The target was the phosphopantetheine attachment site from Prochlorococcus sp. MIT 1306.

Target sequence: MEVPLSSNQQTSNIDGLSIGYNDFRSWLLKYVDDVWGLPDGFDMDNGDICFEEIGLDSLEAHMMASLIEDDFNITFDPGILLEHSTLNKLASHFTK

Starting minibinder: PNRWAAFLSKLSADKRRVVIALFKRAGISEEEVDEALEEYAELTGFDIDASDEEEIAEFLAALLRFVRRKKKQ

The predicted pose of the binder on its target:
Amino acid sequence: MEVPLSSNQQTSNIDGLSIGYNDFRSWLLKYVDDVWGLPDGFDMDNGDICFEEIGLDSLEAHMMASLIEDDFNITFDPGILLEHSTLNKLASHFTK
Amino acid sequence: PNRWAAFLSKLSADKRRVVIALFKRAGISEEEVDEALEEYAELTGFDIDASDEEEIAEFLAALLRFVRRKKKQ
């Protein structure tokens, strides 16, 4: 398939995520773990992260949005992180 | 002592830690980002002292993207 992130195409350069819910959620969990750290004993299969509880604010929302746009070649408004207040909700929003 | 360190010193300690973690996560060394900061700030005319928080955030996101794309080449 496509090399980089299983981008669609070739590709048709469609604006939209090319990966499924679990893969995008895993990317998000690694991001949170790298930047803030996940709690001890976090349930990697079903756990959730509240962005407000970890302290995500405007600066971090802009940076995270830009990285998502770059990694997945999509348009991503930082305000979406404030509207979809948890990691699992965000992943569901973009992959359904 | 470099431009990146001086830039980071203008952020709050909490924001500085997050920004450092993000660039480290991206595999970008301090020297790589320092060189890119000088180049990119000149290209865009960015002035951190004249910028508000949202402008700084947009600049940092663009800088990170700029460096990552150069490394992919």
């Amino acid at each position: 398939m496509e090399v980089p992130l299983s981008s669609n195409q070739q590709t048709s350069n469609i604006d939209g995520l090319s990966i499924g819910y679990n893969d995008f959620r895993s990317w998000l969990l690694k991001y949170v773990d790298d930047v803030w750290g996940l709690p001890d004993g976090f349930d990697m299969d079903n756990g959730d992260i509240c962005f407000e509880e970890i302290g995500l604010d405007s600066l971090e929302a802009h940076m995270m949005a830009s990285l998502i746009e770059d990694d997945f070649n999509i348009t991503f408004d930082p305000g979406i992180l404030l509207e979809h207040s948890t990691l699992n909700k965000l992943a569901s929003h973009f992959t359904k | 002592p470099n431009r990146w360190a001086a830039f980071l010193s203008k952020l709050s300690a909490d924001k500085r830690r997050v920004v450092i973690a993000l660039f480290k996560r991206a595999g970008i060394s301090e020297e790589e980002v320092d060189e890119a900061l000088e180049e990119y700030a000149e290209l865009t005319g960015f002035d951190i002292d004249a910028s508000d928080e949202e402008e700084i955030a947009e600049f940092l996101a663009a800088l990170l993207r700029f460096v990552r794309r150069k490394k992919k080449q």

All structures and effects on binding were computed by a predictive model, not measured.

## Round 1: A57L

The binder substitution A57L ranked worse than the starting design, which remained the baseline. A57, in helix 4, had rested against target L59 and H62. With leucine there, the binder could not be placed reliably, suggesting too little room for a larger side chain.

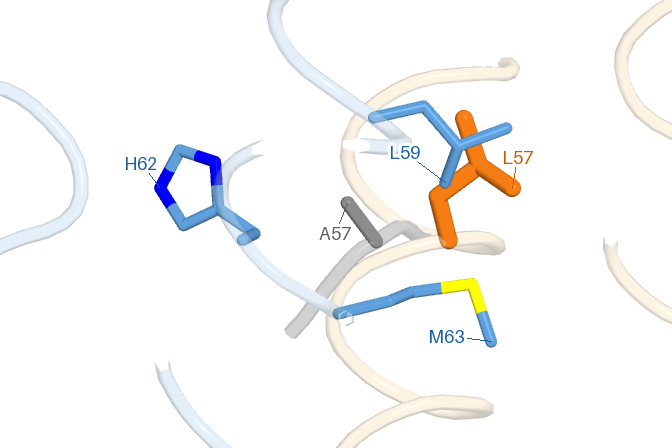
A57L laid onto the earlier pose near target L59, H62 and M63, with the old side chain gray, the new one orange and target residues blue. Each close-up shows one of several predicted models, with close polar atoms joined by dashes; the text goes by what most predictions agree on, which may be fewer bonds.

## Round 2: R69F and K72D

Predicted binding was essentially unchanged by R69F with K72D, and neither was kept. In helix 4, R69 had formed a salt bridge with target D70, which K72 only grazed. Neither replacement held a contact, so that bridge appeared dispensable.

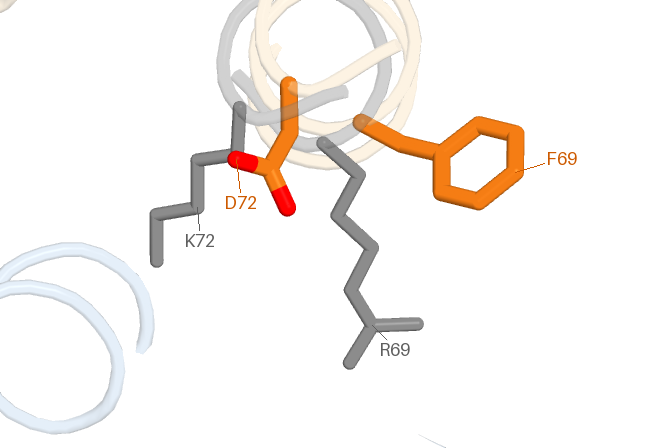
R69F and K72D, with the old binder laid onto the new pose and no target residue near enough to draw.

## Round 3: K15I

With K15I, predicted affinity fell. K15, in helix 2, had paired with target D57 and E60 and leaned on L59. Isoleucine cannot form those salt bridges, which may explain why no dependable binding arrangement emerged. Lysine stayed.

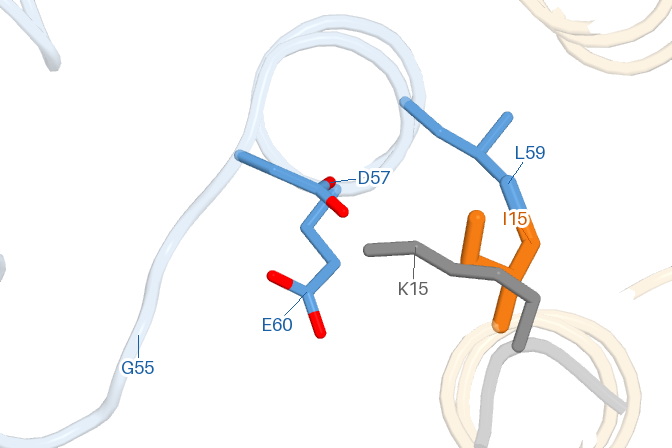
K15I with target G55, D57, L59 and E60.

## Round 4: L22R

L22R came out behind in the prediction and was dropped. L22, in helix 2, had nestled against target Y31, V35 and M63. The variant's placement was uncertain, plausibly because a charged group suited this hydrophobic patch poorly.

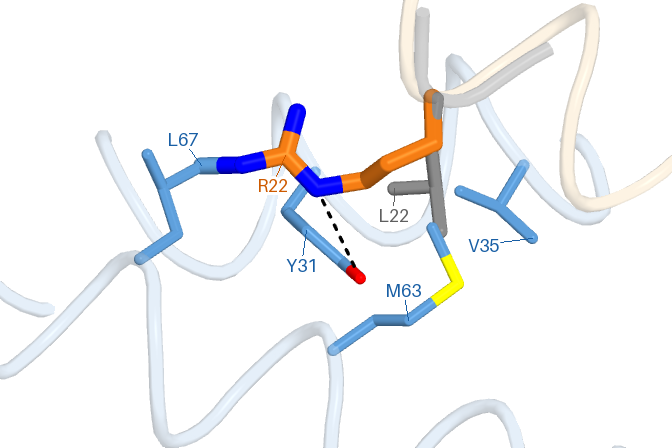
L22R with target Y31, V35, M63 and L67.

## Round 5: R65L

Predicted affinity rose with R65L, which entered the baseline. In helix 4, leucine gave up arginine's salt bridge to target D70 but still lay against that residue and also reached S66. Binder V19 lost contact with target M63. The bridge may have been redundant, since binder R68 and R69 had also paired with D70.

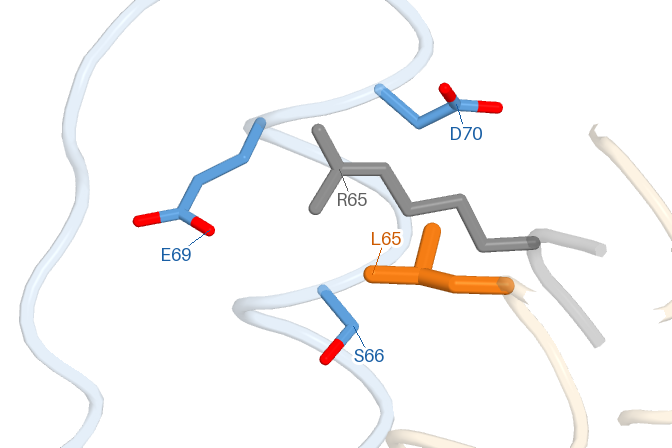
R65L with target S66, E69 and D70.

## Round 6: L22K and A57V

Together, L22K and A57V ranked far worse and were discarded. One put a charge where leucine had met target Y31, V35 and M63; the other added bulk where alanine had met target L59 and H62. The modelled complex was unreliable, and this round could not separate the two effects.

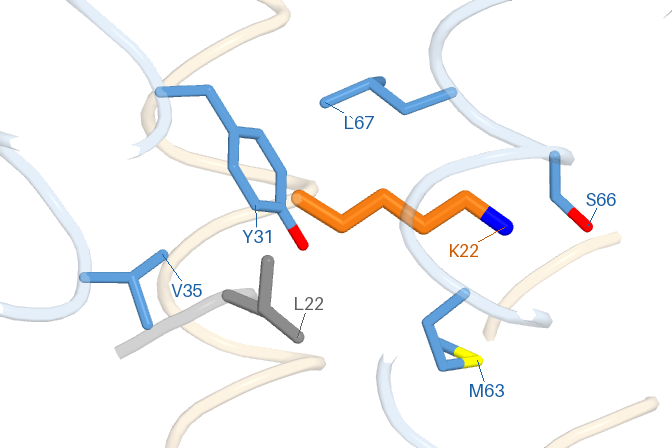
L22K with target Y31, V35, M63, S66 and L67.

## Round 7: L22K

L22K alone greatly reduced predicted binding, so the baseline stood. Again the binder found no convincing position, showing that lysine was enough to cause a large loss without A57V. As with arginine, the likely cause was a charge facing target Y31, V35 and M63.

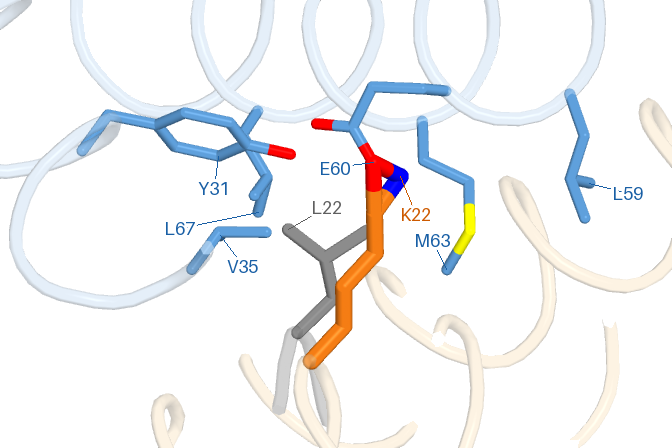
L22K with nearby target residues, including Y31, V35 and M63.

## Round 8: R68L

The predicted effect of R68L was neutral, and it was not adopted. In helix 4, R68 had touched target L67 and formed salt bridges with D70 and D71, whereas leucine simply rested on D70. Other contacts came and went; the gains, including a hydrogen bond from binder K72 to the target D70 backbone, may have offset the losses.

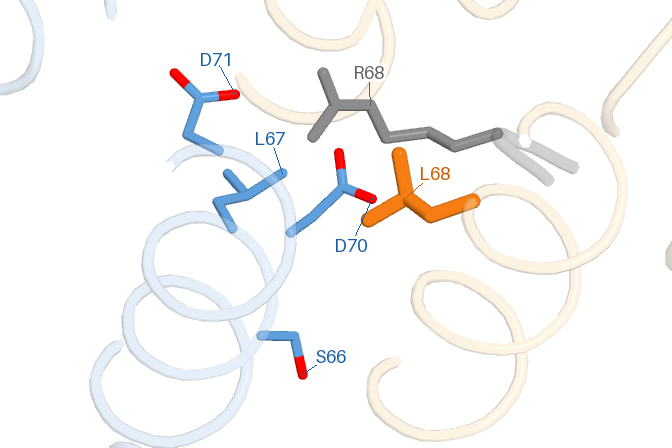
R68L with target S66, L67, D70 and D71.

## Round 9: F23S and L60Y

Combining F23S with L60Y reduced predicted binding, and both were left behind. F23 in helix 2 had contacted target M63, while L60 in helix 4 had contacted target L59. The variant had no well-defined binding mode. Lost hydrophobic surface from serine, crowding by tyrosine, or both could have been responsible.

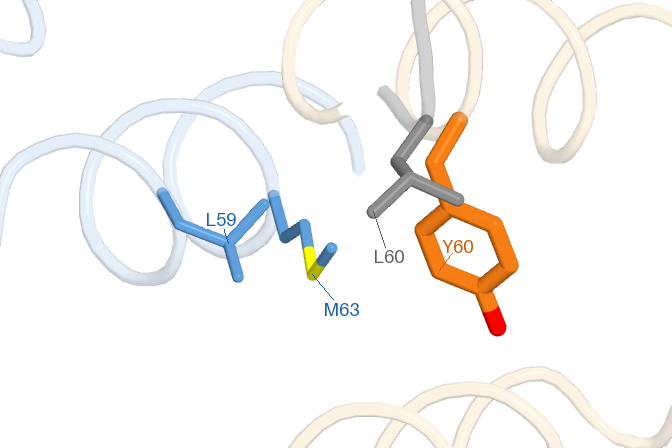
L60Y with target L59 and M63.

## Round 10: E58D and L64F

The helix 4 pair E58D and L64F ranked worse and was set aside. The shorter aspartate lost glutamate's contact with target H62, while phenylalanine kept leucine's contact with target L67 and added M63. Binder A57 and A61 also lost their packing against H62, and R25 its packing against target D34. Looser contact around H62 may have mattered, but neither substitution was tested alone.

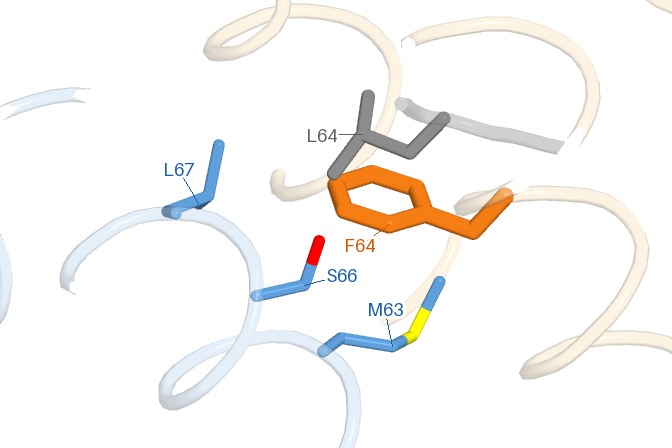
L64F with target M63, S66 and L67.

## Round 11: A57G

A57G improved predicted binding and joined the baseline. Glycine only brushed target L59, H62 and M63, where alanine had pressed against the first two. Binder L60 gained contact with target M63, although K15 and V19 lost theirs with target L59. Given the loss with A57L, removing bulk probably let the surrounding surfaces fit better.

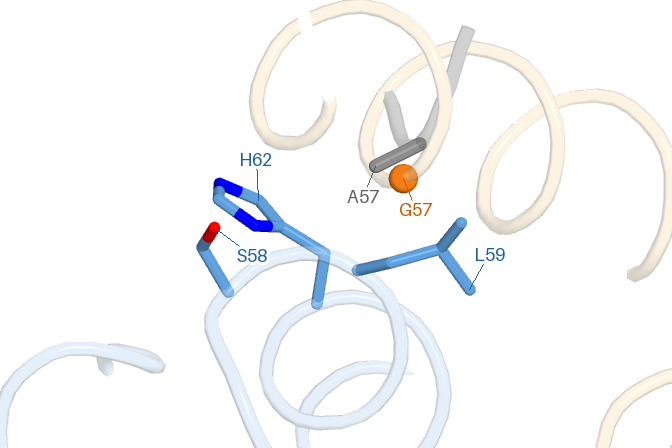
A57G with target S58, L59 and H62.

## Round 12: A21R and E58I

A21R with E58I came out ahead in the prediction, and both were carried forward. In helix 2, arginine preserved alanine's contact with target V35 and added a hydrogen bond to its backbone. Isoleucine lay against target H62 as glutamate had, and binder E54 gained a hydrogen bond to that histidine. Either substitution could have supplied the benefit.

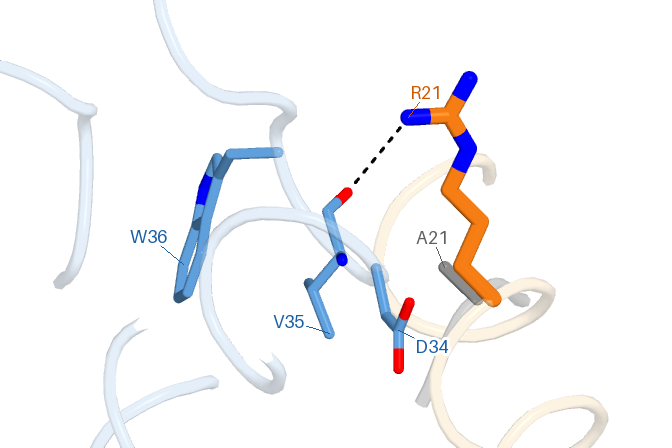
A21R with target D34, V35 and W36.

## Round 13: K15R

The predicted effect of K15R was negative, so lysine was retained. Arginine kept the salt bridge to target D57 but lost lysine's bridge and packing with E60. The hydrogen bond from binder E54 to target H62 also disappeared. The site seemed to require lysine's shape as well as its charge.

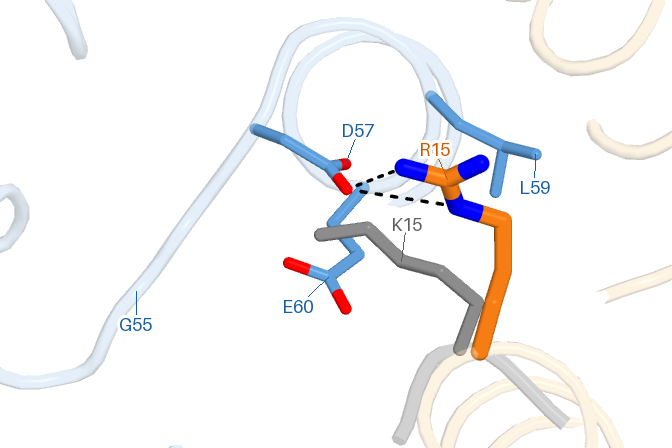
K15R with target G55, D57, L59 and E60.

## Round 14: R21L

Predicted affinity fell sharply with R21L, leaving the baseline as it was. Leucine still touched target V35 but could not replace arginine's hydrogen bond to its backbone. Despite added packing along helix 4, binder K15 lost target E60, and binder E54 lost its hydrogen bond to target H62. Arginine's polar tip thus appeared to help position the binder.

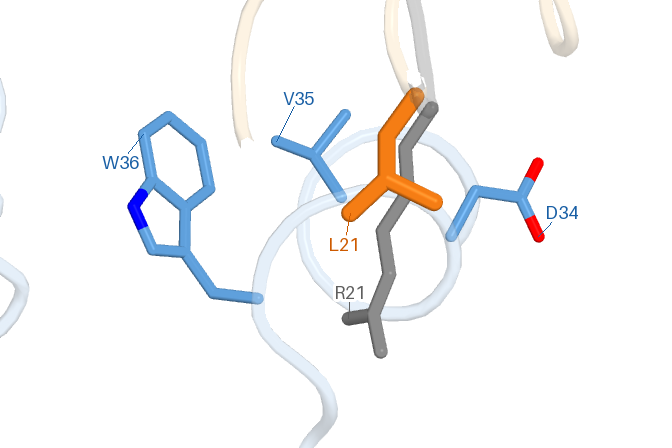
R21L with target D34, V35 and W36.

## Round 15: L22I and E53Y

The design carrying L22I and E53Y ranked far better and became the baseline. Isoleucine maintained hydrophobic contact with target V35 and M63 but let go of Y31. In helix 4, E53 had held a negative charge near target D57; tyrosine instead hydrogen-bonded to D57 and lay against both it and L59. Binder V19, A26 and A61 gained contacts with target M63, L67 and H62, respectively. Replacing repulsion with attraction was a plausible explanation, though neither substitution was isolated.

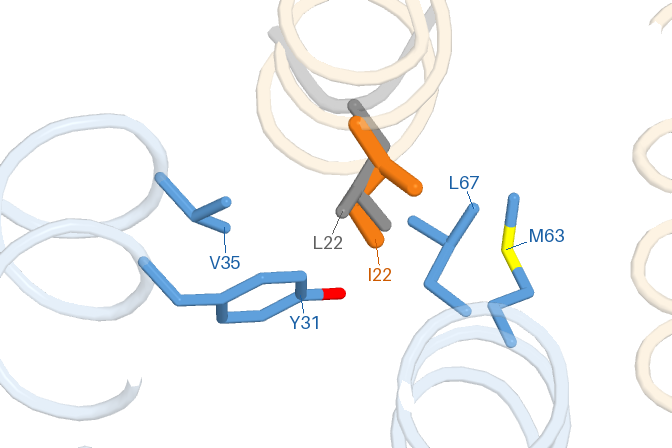
L22I with target Y31, V35, M63 and L67.

## Round 16: L60P

L60P had a strongly negative predicted effect and was rejected. Proline, like leucine, touched target L59 and M63. However, binder Y53 lost its hydrogen bond to target D57, and binder K15 lost both its bond to the target G55 backbone and its packing against E60. Lacking a backbone amide hydrogen, proline probably distorted helix 4.

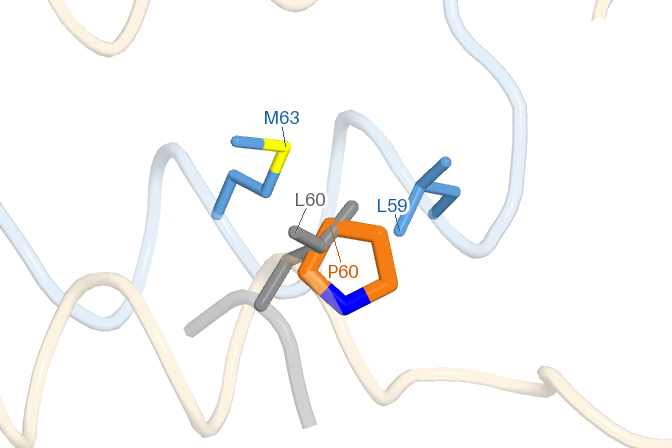
L60P with target L59 and M63.

## The final design and its lessons

The best design came from round 15 and carried A21R, L22I, E53Y, A57G, E58I and R65L. It ranked far better than the start, with a confidently predicted interface.

Final sequence: PNRWAAFLSKLSADKRRVVIRIFKRAGISEEEVDEALEEYAELTGFDIDASDYEEIGIFLAALLLFVRRKKKQ

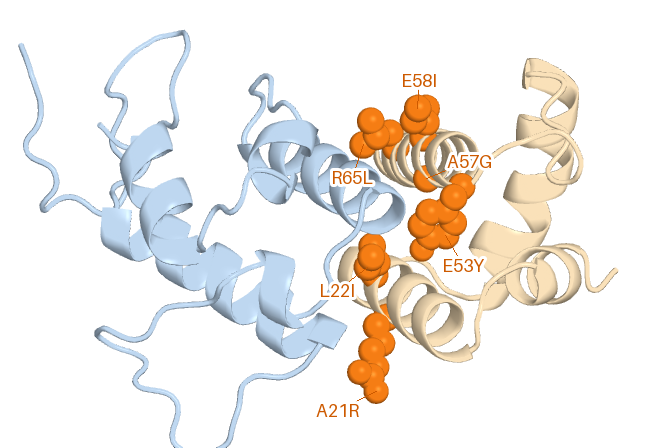
The final complex, with the target pale blue, the binder pale orange and side chains that differ from the start as orange spheres.

The predictions favored a binder that covered target V35, L59, M63 and L67 with hydrophobic side chains, notably I22, F23, L60 and L64. Around this core, they favored specific polar partners: lysine at 15 for target D57 and E60, and arginine at 21 for the target V35 backbone. Glycine did best at binder position 57, and leucine outranked arginine at 65. Tyrosine at 53, facing target D57, and the isoleucines at 22 and 58 were supported only as members of pairs. Salt bridges from binder positions 68 and 69 appeared individually expendable.

The changes to avoid, according to the predictions, were positive charge at 22, added bulk at 57, isoleucine or arginine at 15, leucine at 21 and proline at 60, along with the pairs F23S with L60Y and E58D with L64F.